# Mutating a minibinder against a bacterial DapH/DapD/GlmU-related protein

The surface covered by this 70-residue minibinder was a run of short β-strands and connecting loops on a bacterial DapH/DapD/GlmU-related protein. It offered backbone groups for hydrogen bonding, interspersed with hydrophobic side chains. All structures and binding outcomes described here were computed, and none was measured.

Target sequence: MFDVSTKLPENDSPVIIESDVWVGCNVTILKGVTIGRGAVVAAGSVVTKSVERYSIVGGVPAKKIKSRFNIDEIRLHEKALFRE

Starting binder sequence: SPPIRLDEDTRLRPEKRAKNEFAILDDDGNVVAVYDKKTGTLRFEAAVEIPRTLRVSPDDDGGVEITFSQ

Computed backbone of the complex, before any changes:
Amino acid sequence: MFDVSTKLPENDSPVIIESDVWVGCNVTILKGVTIGRGAVVAAGSVVTKSVERYSIVGGVPAKKIKSRFNIDEIRLHEKALFRE
Amino acid sequence: SPPIRLDEDTRLRPEKRAKNEFAILDDDGNVVAVYDKKTGTLRFEAAVEIPRTLRVSPDDDGGVEITFSQ
Repeated sequence: MFDVSTKLPENDSPVIIESDVWVGCNVTILKGVTIGRGAVVAAGSVVTKSVERYSIVGGVPAKKIKSRFNIDEIRLHEKALFRE
Repeated sequence: SPPIRLDEDTRLRPEKRAKNEFAILDDDGNVVAVYDKKTGTLRFEAAVEIPRTLRVSPDDDGGVEITFSQ
């Protein structure tokens, strides 16, 4: 088990990027933001708030453009992706 | 903390720190991120600037593949 190092006592506002994420070029992600699984961030965006799983966001500040999949498509996608 | 910039010359090197945890090091040996294999998440302790396209995808071993492209 990796012991948590205390040599980096940063604030509690990390940037988290989940799996199956695509971030376009020239993107800035501010602290405290989580990029949810399957999300797409358009090039040139500044992401100031967490991004919902399987959404496409863009702009300055980034806003949700659309969802990639409906709920059934998410289930099929994840079944194929994780082979369970 | 100043932003973490993942420019095109940054080579990221994983270093196992625990069964399900890897430190992600830059060319200078600085820890820029921590990958948690159990949750499939990449954690940065500061804002992140991504000049090139970044893909974070699962790999064949239940881990993560991190790629940058023009």

In the starting model, binder residues 40 to 44 paired with the target's backbone between Val15 and Ser19, while binder residues 48 to 56 followed it from Ile29 back to Asp20. Each round mutated the incumbent, the best design so far, and was judged against it.

## Round 1: V48A

V48A brought a predicted loss and was discarded. Binder Val48 had rested against target Val15 while hydrogen bonding to the backbone of Ile29. Alanine kept the bond but lost the side-chain contact, which suggests that valine's branched hydrocarbon added something beyond strand pairing.

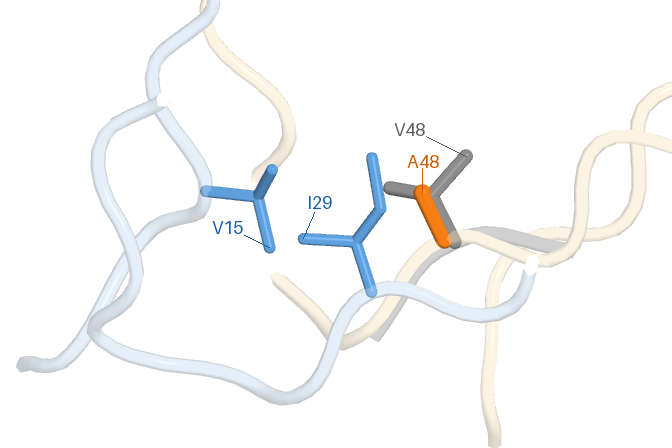
V48A beside target Val15 and Ile29, with the old side chain in gray, the new one in orange and target residues in blue. Dashes in these pictures mark polar contacts in a single prediction; a bond that most other predictions lack is treated as absent in the text.

## Round 2: E45Q and L54G

E45Q with L54G scored below the incumbent, which stayed in place. Binder loop position 45 only grazed the target with either residue. Gly54 preserved the backbone bond to target Val23 but had no side chain to lay against it, as leucine had done. That missing cover is a plausible cause, although the binder's Gly40, Thr53 and Ser57 also changed contacts.

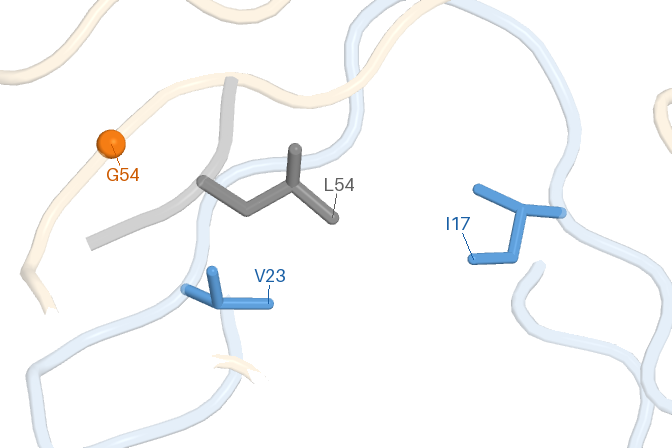
L54G with target Ile17 and Val23.

## Round 3: P51N

P51N gave a predicted gain and was carried forward. Binder Pro51, in a loop, had made a backbone hydrogen bond with target Asn26, whereas asparagine only brushed Cys25 and Asn26. Elsewhere, binder Glu49 settled against target Thr28, and binder Leu54 drew away from target Val23. These contacts do not readily explain the gain; freeing the loop from proline's rigid ring may have helped.

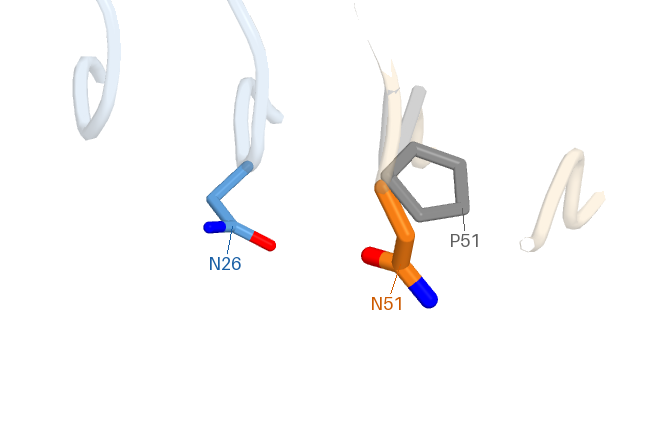
P51N next to target Asn26.

## Round 4: Y35L and L42I

Y35L with L42I scored about level with the incumbent, so neither was kept. Binder Leu35 gave up tyrosine's marginal contact with target Ser19, and binder Ile42 retained the backbone bond to target Ile17. Exchanging leucine for its equally hydrophobic isomer appeared tolerable, at least in this pairing.

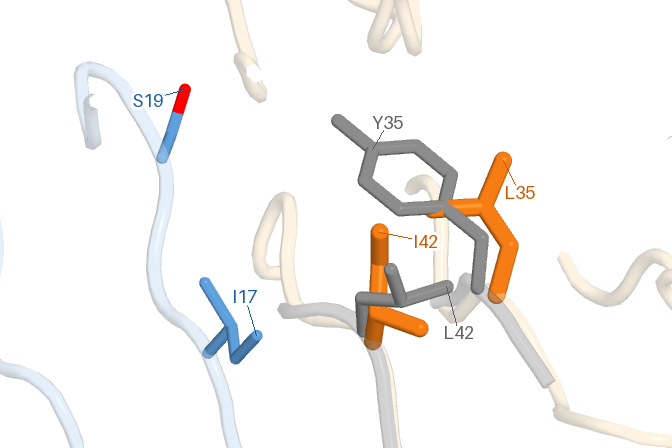
L42I and Y35L with target Ile17 and Ser19.

## Round 5: F44K

F44K caused a large predicted loss and was dropped. Binder Phe44 had laid its ring against target Val15 and Ile17 while pairing with the backbone of Val15. The lysine variant could not be placed reliably on the target, so its contacts are unknown. A flexible, charged side chain was probably a poor match for that hydrophobic patch.

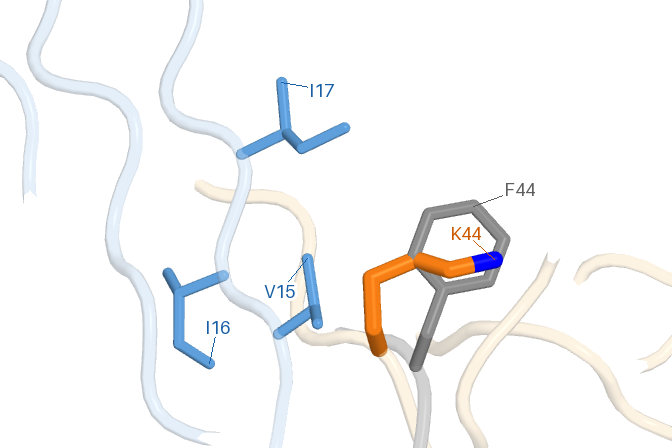
F44K laid onto the earlier design's pose, with target Val15, Ile16 and Ile17.

## Round 6: F44W and V56L

With F44W and V56L, the modelled interaction got much weaker, and the incumbent stood. Binder Trp44 still met target Val15 and Ile17. Binder Leu56 kept its backbone bonds to target Asp20 and Val21 and added contact with Ile17. The contacts leave the loss unexplained. Both replacements were bulkier, so crowding is possible, but neither was tested alone.

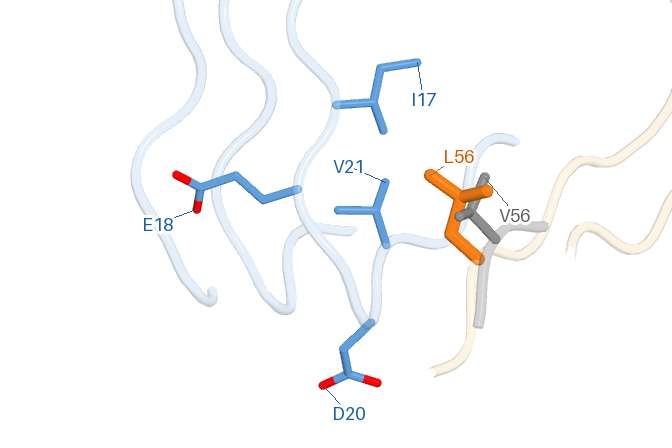
V56L among target Ile17, Glu18, Asp20 and Val21.

## Round 7: T53H

T53H left the modelled interaction essentially unchanged and was not adopted. Binder Thr53 had leaned on target Trp22, and histidine extended that contact to Gly24 and Cys25. Touching more of the target brought no evident benefit here.

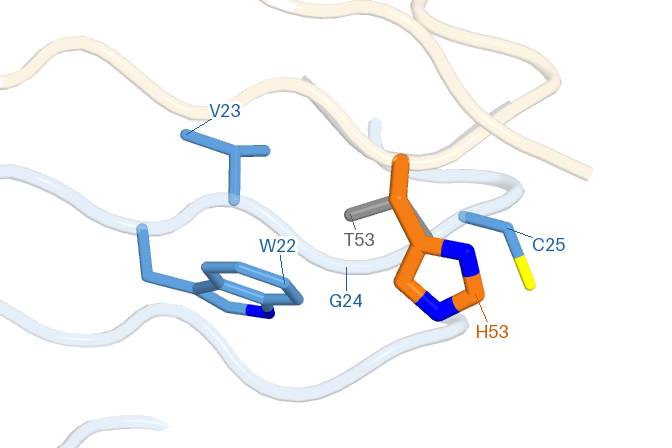
T53H with target Trp22, Val23, Gly24 and Cys25.

## Round 8: A46L, E49S and L54S

The combination of A46L, E49S and L54S scored far below the incumbent and was set aside. Binder Leu46 remained at the fringe of the interface, and binder Ser49 lost glutamate's close contact with target Thr28. Binder Ser54 kept the backbone bond to target Val23 but put a small polar group beside a hydrophobic residue. That mismatch may have contributed, though the effects cannot be separated.

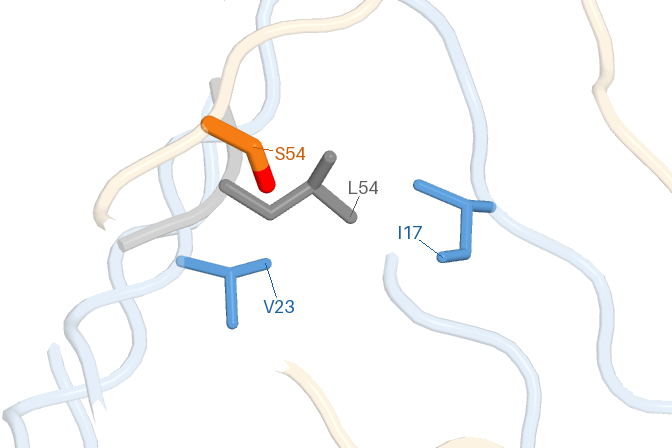
L54S near target Ile17 and Val23.

## Round 9: R43W, F44Y and T53V

A large predicted loss followed R43W, F44Y and T53V, and none was retained. The binder took a different pose. Its residue 43 moved from target Pro14 and Ile16 to Asp20 and Trp22, its residue 44 switched backbone partners from Val15 to Asp20 and Val21, and its residue 53 left Trp22 for Ile29 and Leu30. The new contacts thus came at the expense of the original strand alignment, with no single mutation identifiable as the cause.

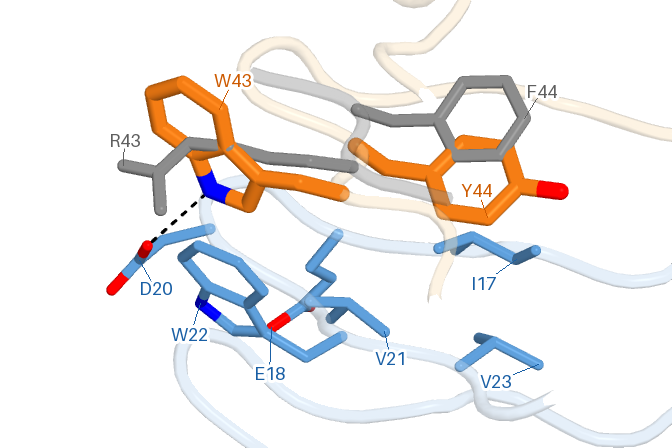
F44Y and R43W, with the old binder laid onto the new pose, near target Ile17, Asp20, Val21, Trp22 and Val23.

## Round 10: L42K and A46W

L42K with A46W scored far below the incumbent and was rejected. Binder Leu42 had paired with the backbone of target Ile17, while binder Ala46 had scarcely reached target Val15. No dependable arrangement emerged for the variant. Either a charge beside hydrophobic Ile17 or a bulky ring in the binder's loop could have been disruptive.

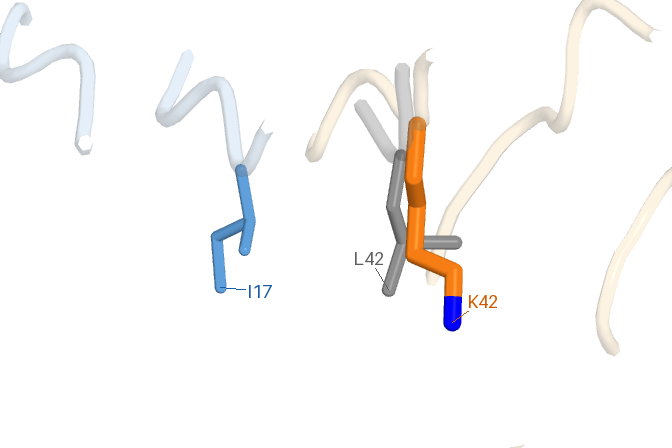
L42K laid onto the earlier design's pose, beside target Ile17.

## Round 11: A47D

A47D produced neither a clear predicted gain nor a loss, and the incumbent remained. Aspartate in this binder loop kept alanine's contact with target Leu30 and added a hydrogen bond to the backbone of Lys31, while binder Glu49 lost its hold on target Thr28. The cost of stripping water from a carboxylate may have offset the new bond.

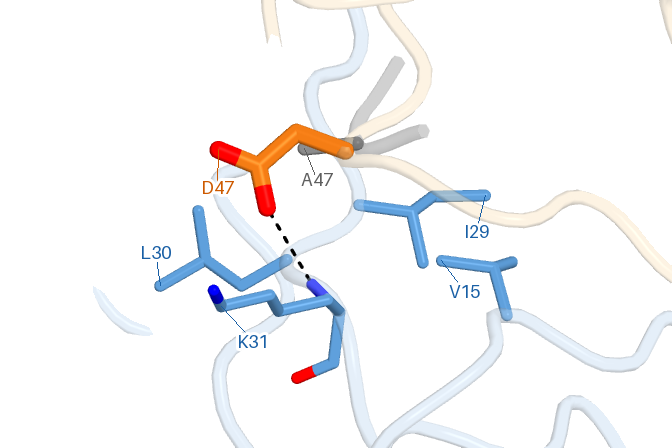
A47D with target Val15, Ile29, Leu30 and Lys31.

## Round 12: S1L and V56N

S1L and V56N weakened the modelled interaction and were discarded. At the binder's N-terminus, leucine lost the hydrogen bonds that Ser1 had made to target Asp12. Binder Asn56 kept valine's strand pairing and added bonds to the backbone of target Ile17 and Glu18. The loss could reflect the released terminus, a poorer fit of asparagine where compact, nonpolar valine had sat, or both.

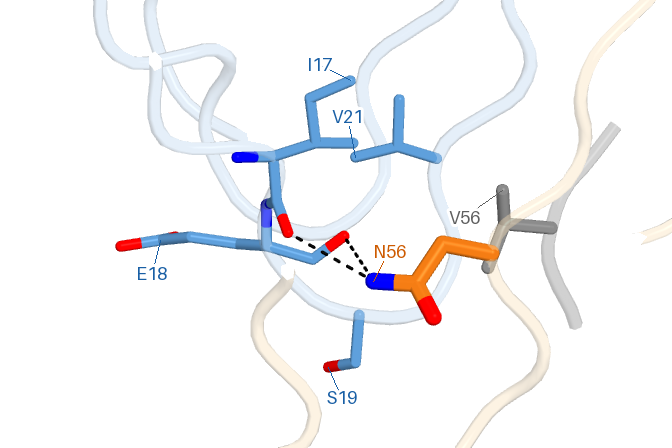
V56N among target Ile17, Glu18, Ser19 and Val21.

## Round 13: G40E and R52A

G40E and R52A strengthened the modelled interaction, and both entered the incumbent. Binder Gly40 had offered only backbone bonds to target Ser19. Glutamate kept the strand pairing, formed a salt bridge with target Arg37 and lay against Phe82. The binder's Leu42 and Leu54 also closed onto target Ile17 and Val23, respectively.

Binder position 52 only skimmed the target before and after. The contacts therefore point to Glu40, whose negative charge complemented the arginine, but its effect was not isolated.

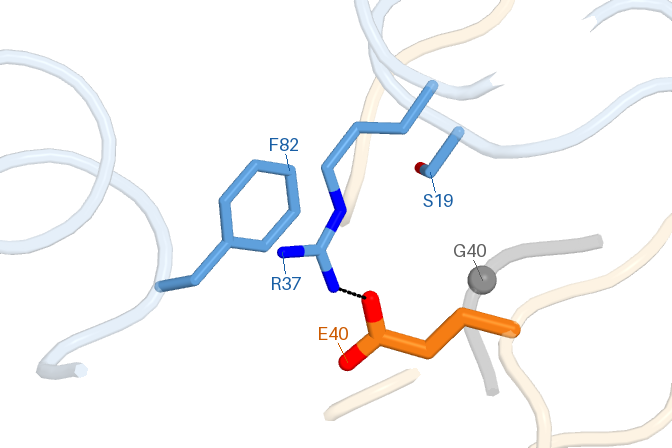
G40E with target Ser19, Arg37 and Phe82.

## Round 14: E40Y and A46V

E40Y with A46V led to a predicted loss, so neither was kept. Binder Tyr40 still paired with target Ser19 and touched Phe82, but its neutral ring could not form the salt bridge to Arg37. Binder position 46 stayed peripheral. Losing the charge pair is the likeliest explanation, and new contacts elsewhere, including a hydrogen bond from binder Tyr35 to target Ser19, evidently did not compensate.

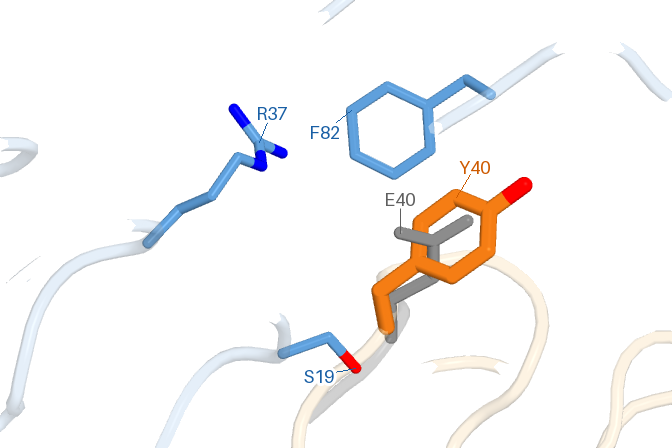
E40Y with target Ser19, Arg37 and Phe82.

## Round 15: L42A, F44H and N51Q

Together, L42A, F44H and N51Q scored far below the incumbent and were dropped. The binder's Leu42 and Phe44 had both covered target Ile17, with Phe44 also covering Val15, while its Asn51 had hardly engaged the target. The variant's placement was too uncertain to read contacts from. Shortening one hydrophobic side chain and making the other more polar probably undermined this patch.

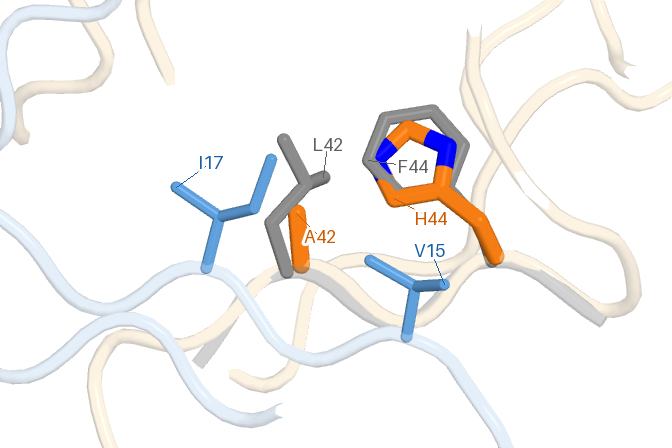
F44H and L42A with target Val15 and Ile17.

## Round 16: T41S, A47D and L54M

The variant with T41S, A47D and L54M scored above the incumbent and replaced it. Binder residue 41 shifted its contact from target Ile16 to Glu18. Binder Asp47 again bonded to the backbone of target Lys31, although that mutation alone had been neutral earlier. Binder Met54 kept both the backbone bond and the side-chain contact with target Val23. This round alone could not apportion the predicted gain.

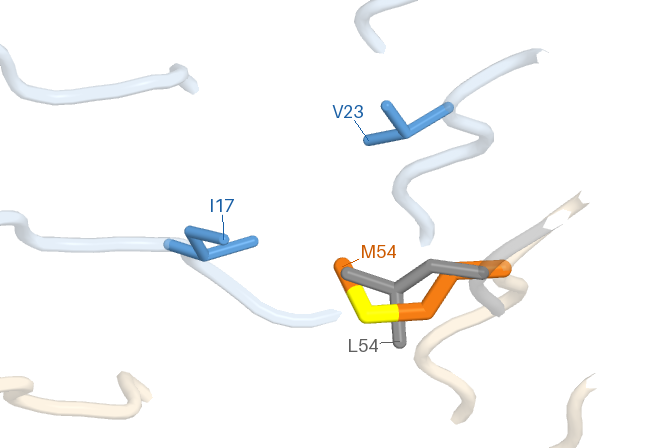
L54M beside target Ile17 and Val23.

## Round 17: M54L

The reversion M54L gave a predicted loss, so methionine stayed. Both residues paired with the backbone of target Val23 and nestled against it, so the contacts do not account for the difference. The single change did, however, show that methionine was favored in this background. Its longer, more flexible side chain may have fitted the hydrophobic surface more closely.

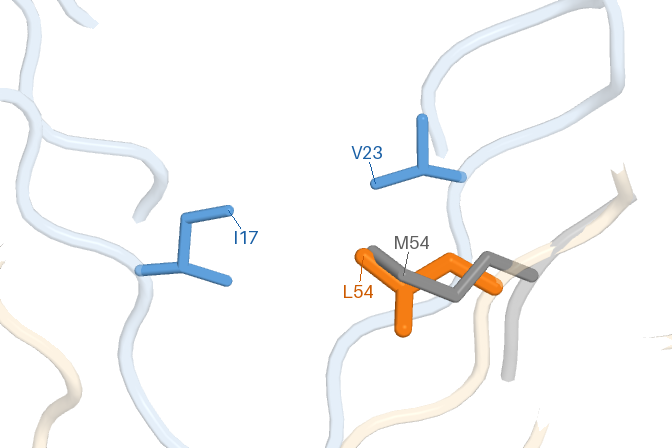
M54L beside target Ile17 and Val23.

## The resulting design: G40E, T41S, A47D, P51N, R52A and L54M

The best design overall came from round 16. It scored far above the starting binder, and its interface was predicted with confidence.

Final binder sequence: SPPIRLDEDTRLRPEKRAKNEFAILDDDGNVVAVYDKKTESLRFEADVEINATMRVSPDDDGGVEITFSQ

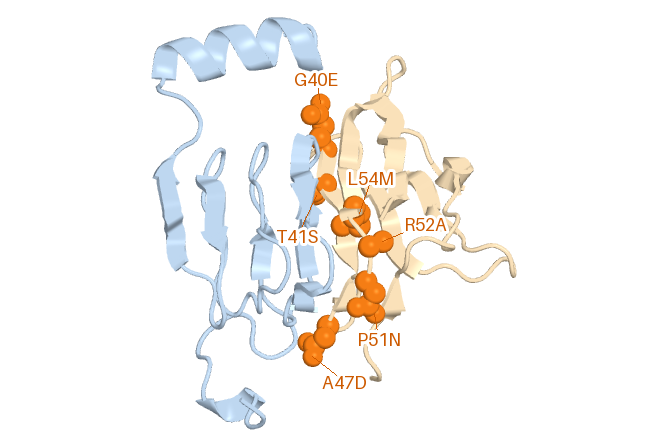
The whole final complex, with the target in pale blue, the binder in pale orange and side chains that differ from the start as orange spheres.

## What this target wants from a binder

The predictions favored strand pairing through binder positions 40, 42, 44, 48, 50, 54 and 56, backed by well-fitted hydrophobic side chains. Single mutations supported Phe44 over target Val15 and Ile17, Val48 against target Val15, and Met54 against target Val23. Evidence from combined mutations pointed to leucine or isoleucine at binder position 42 and valine at 56.

At the edge of the site, the models appeared to favor glutamate at binder position 40, within reach of target Arg37 and Phe82. They preferred asparagine to proline at binder position 51, and accepted alanine or aspartate at 47 and threonine or histidine at 53.

The predictions argued against shrinking the binder's hydrophobic side chains or making them polar or charged, and every variant that replaced Phe44 scored far lower, even those with another aromatic ring. Extra hydrogen bonds or wider contact did not by themselves ensure a predicted gain.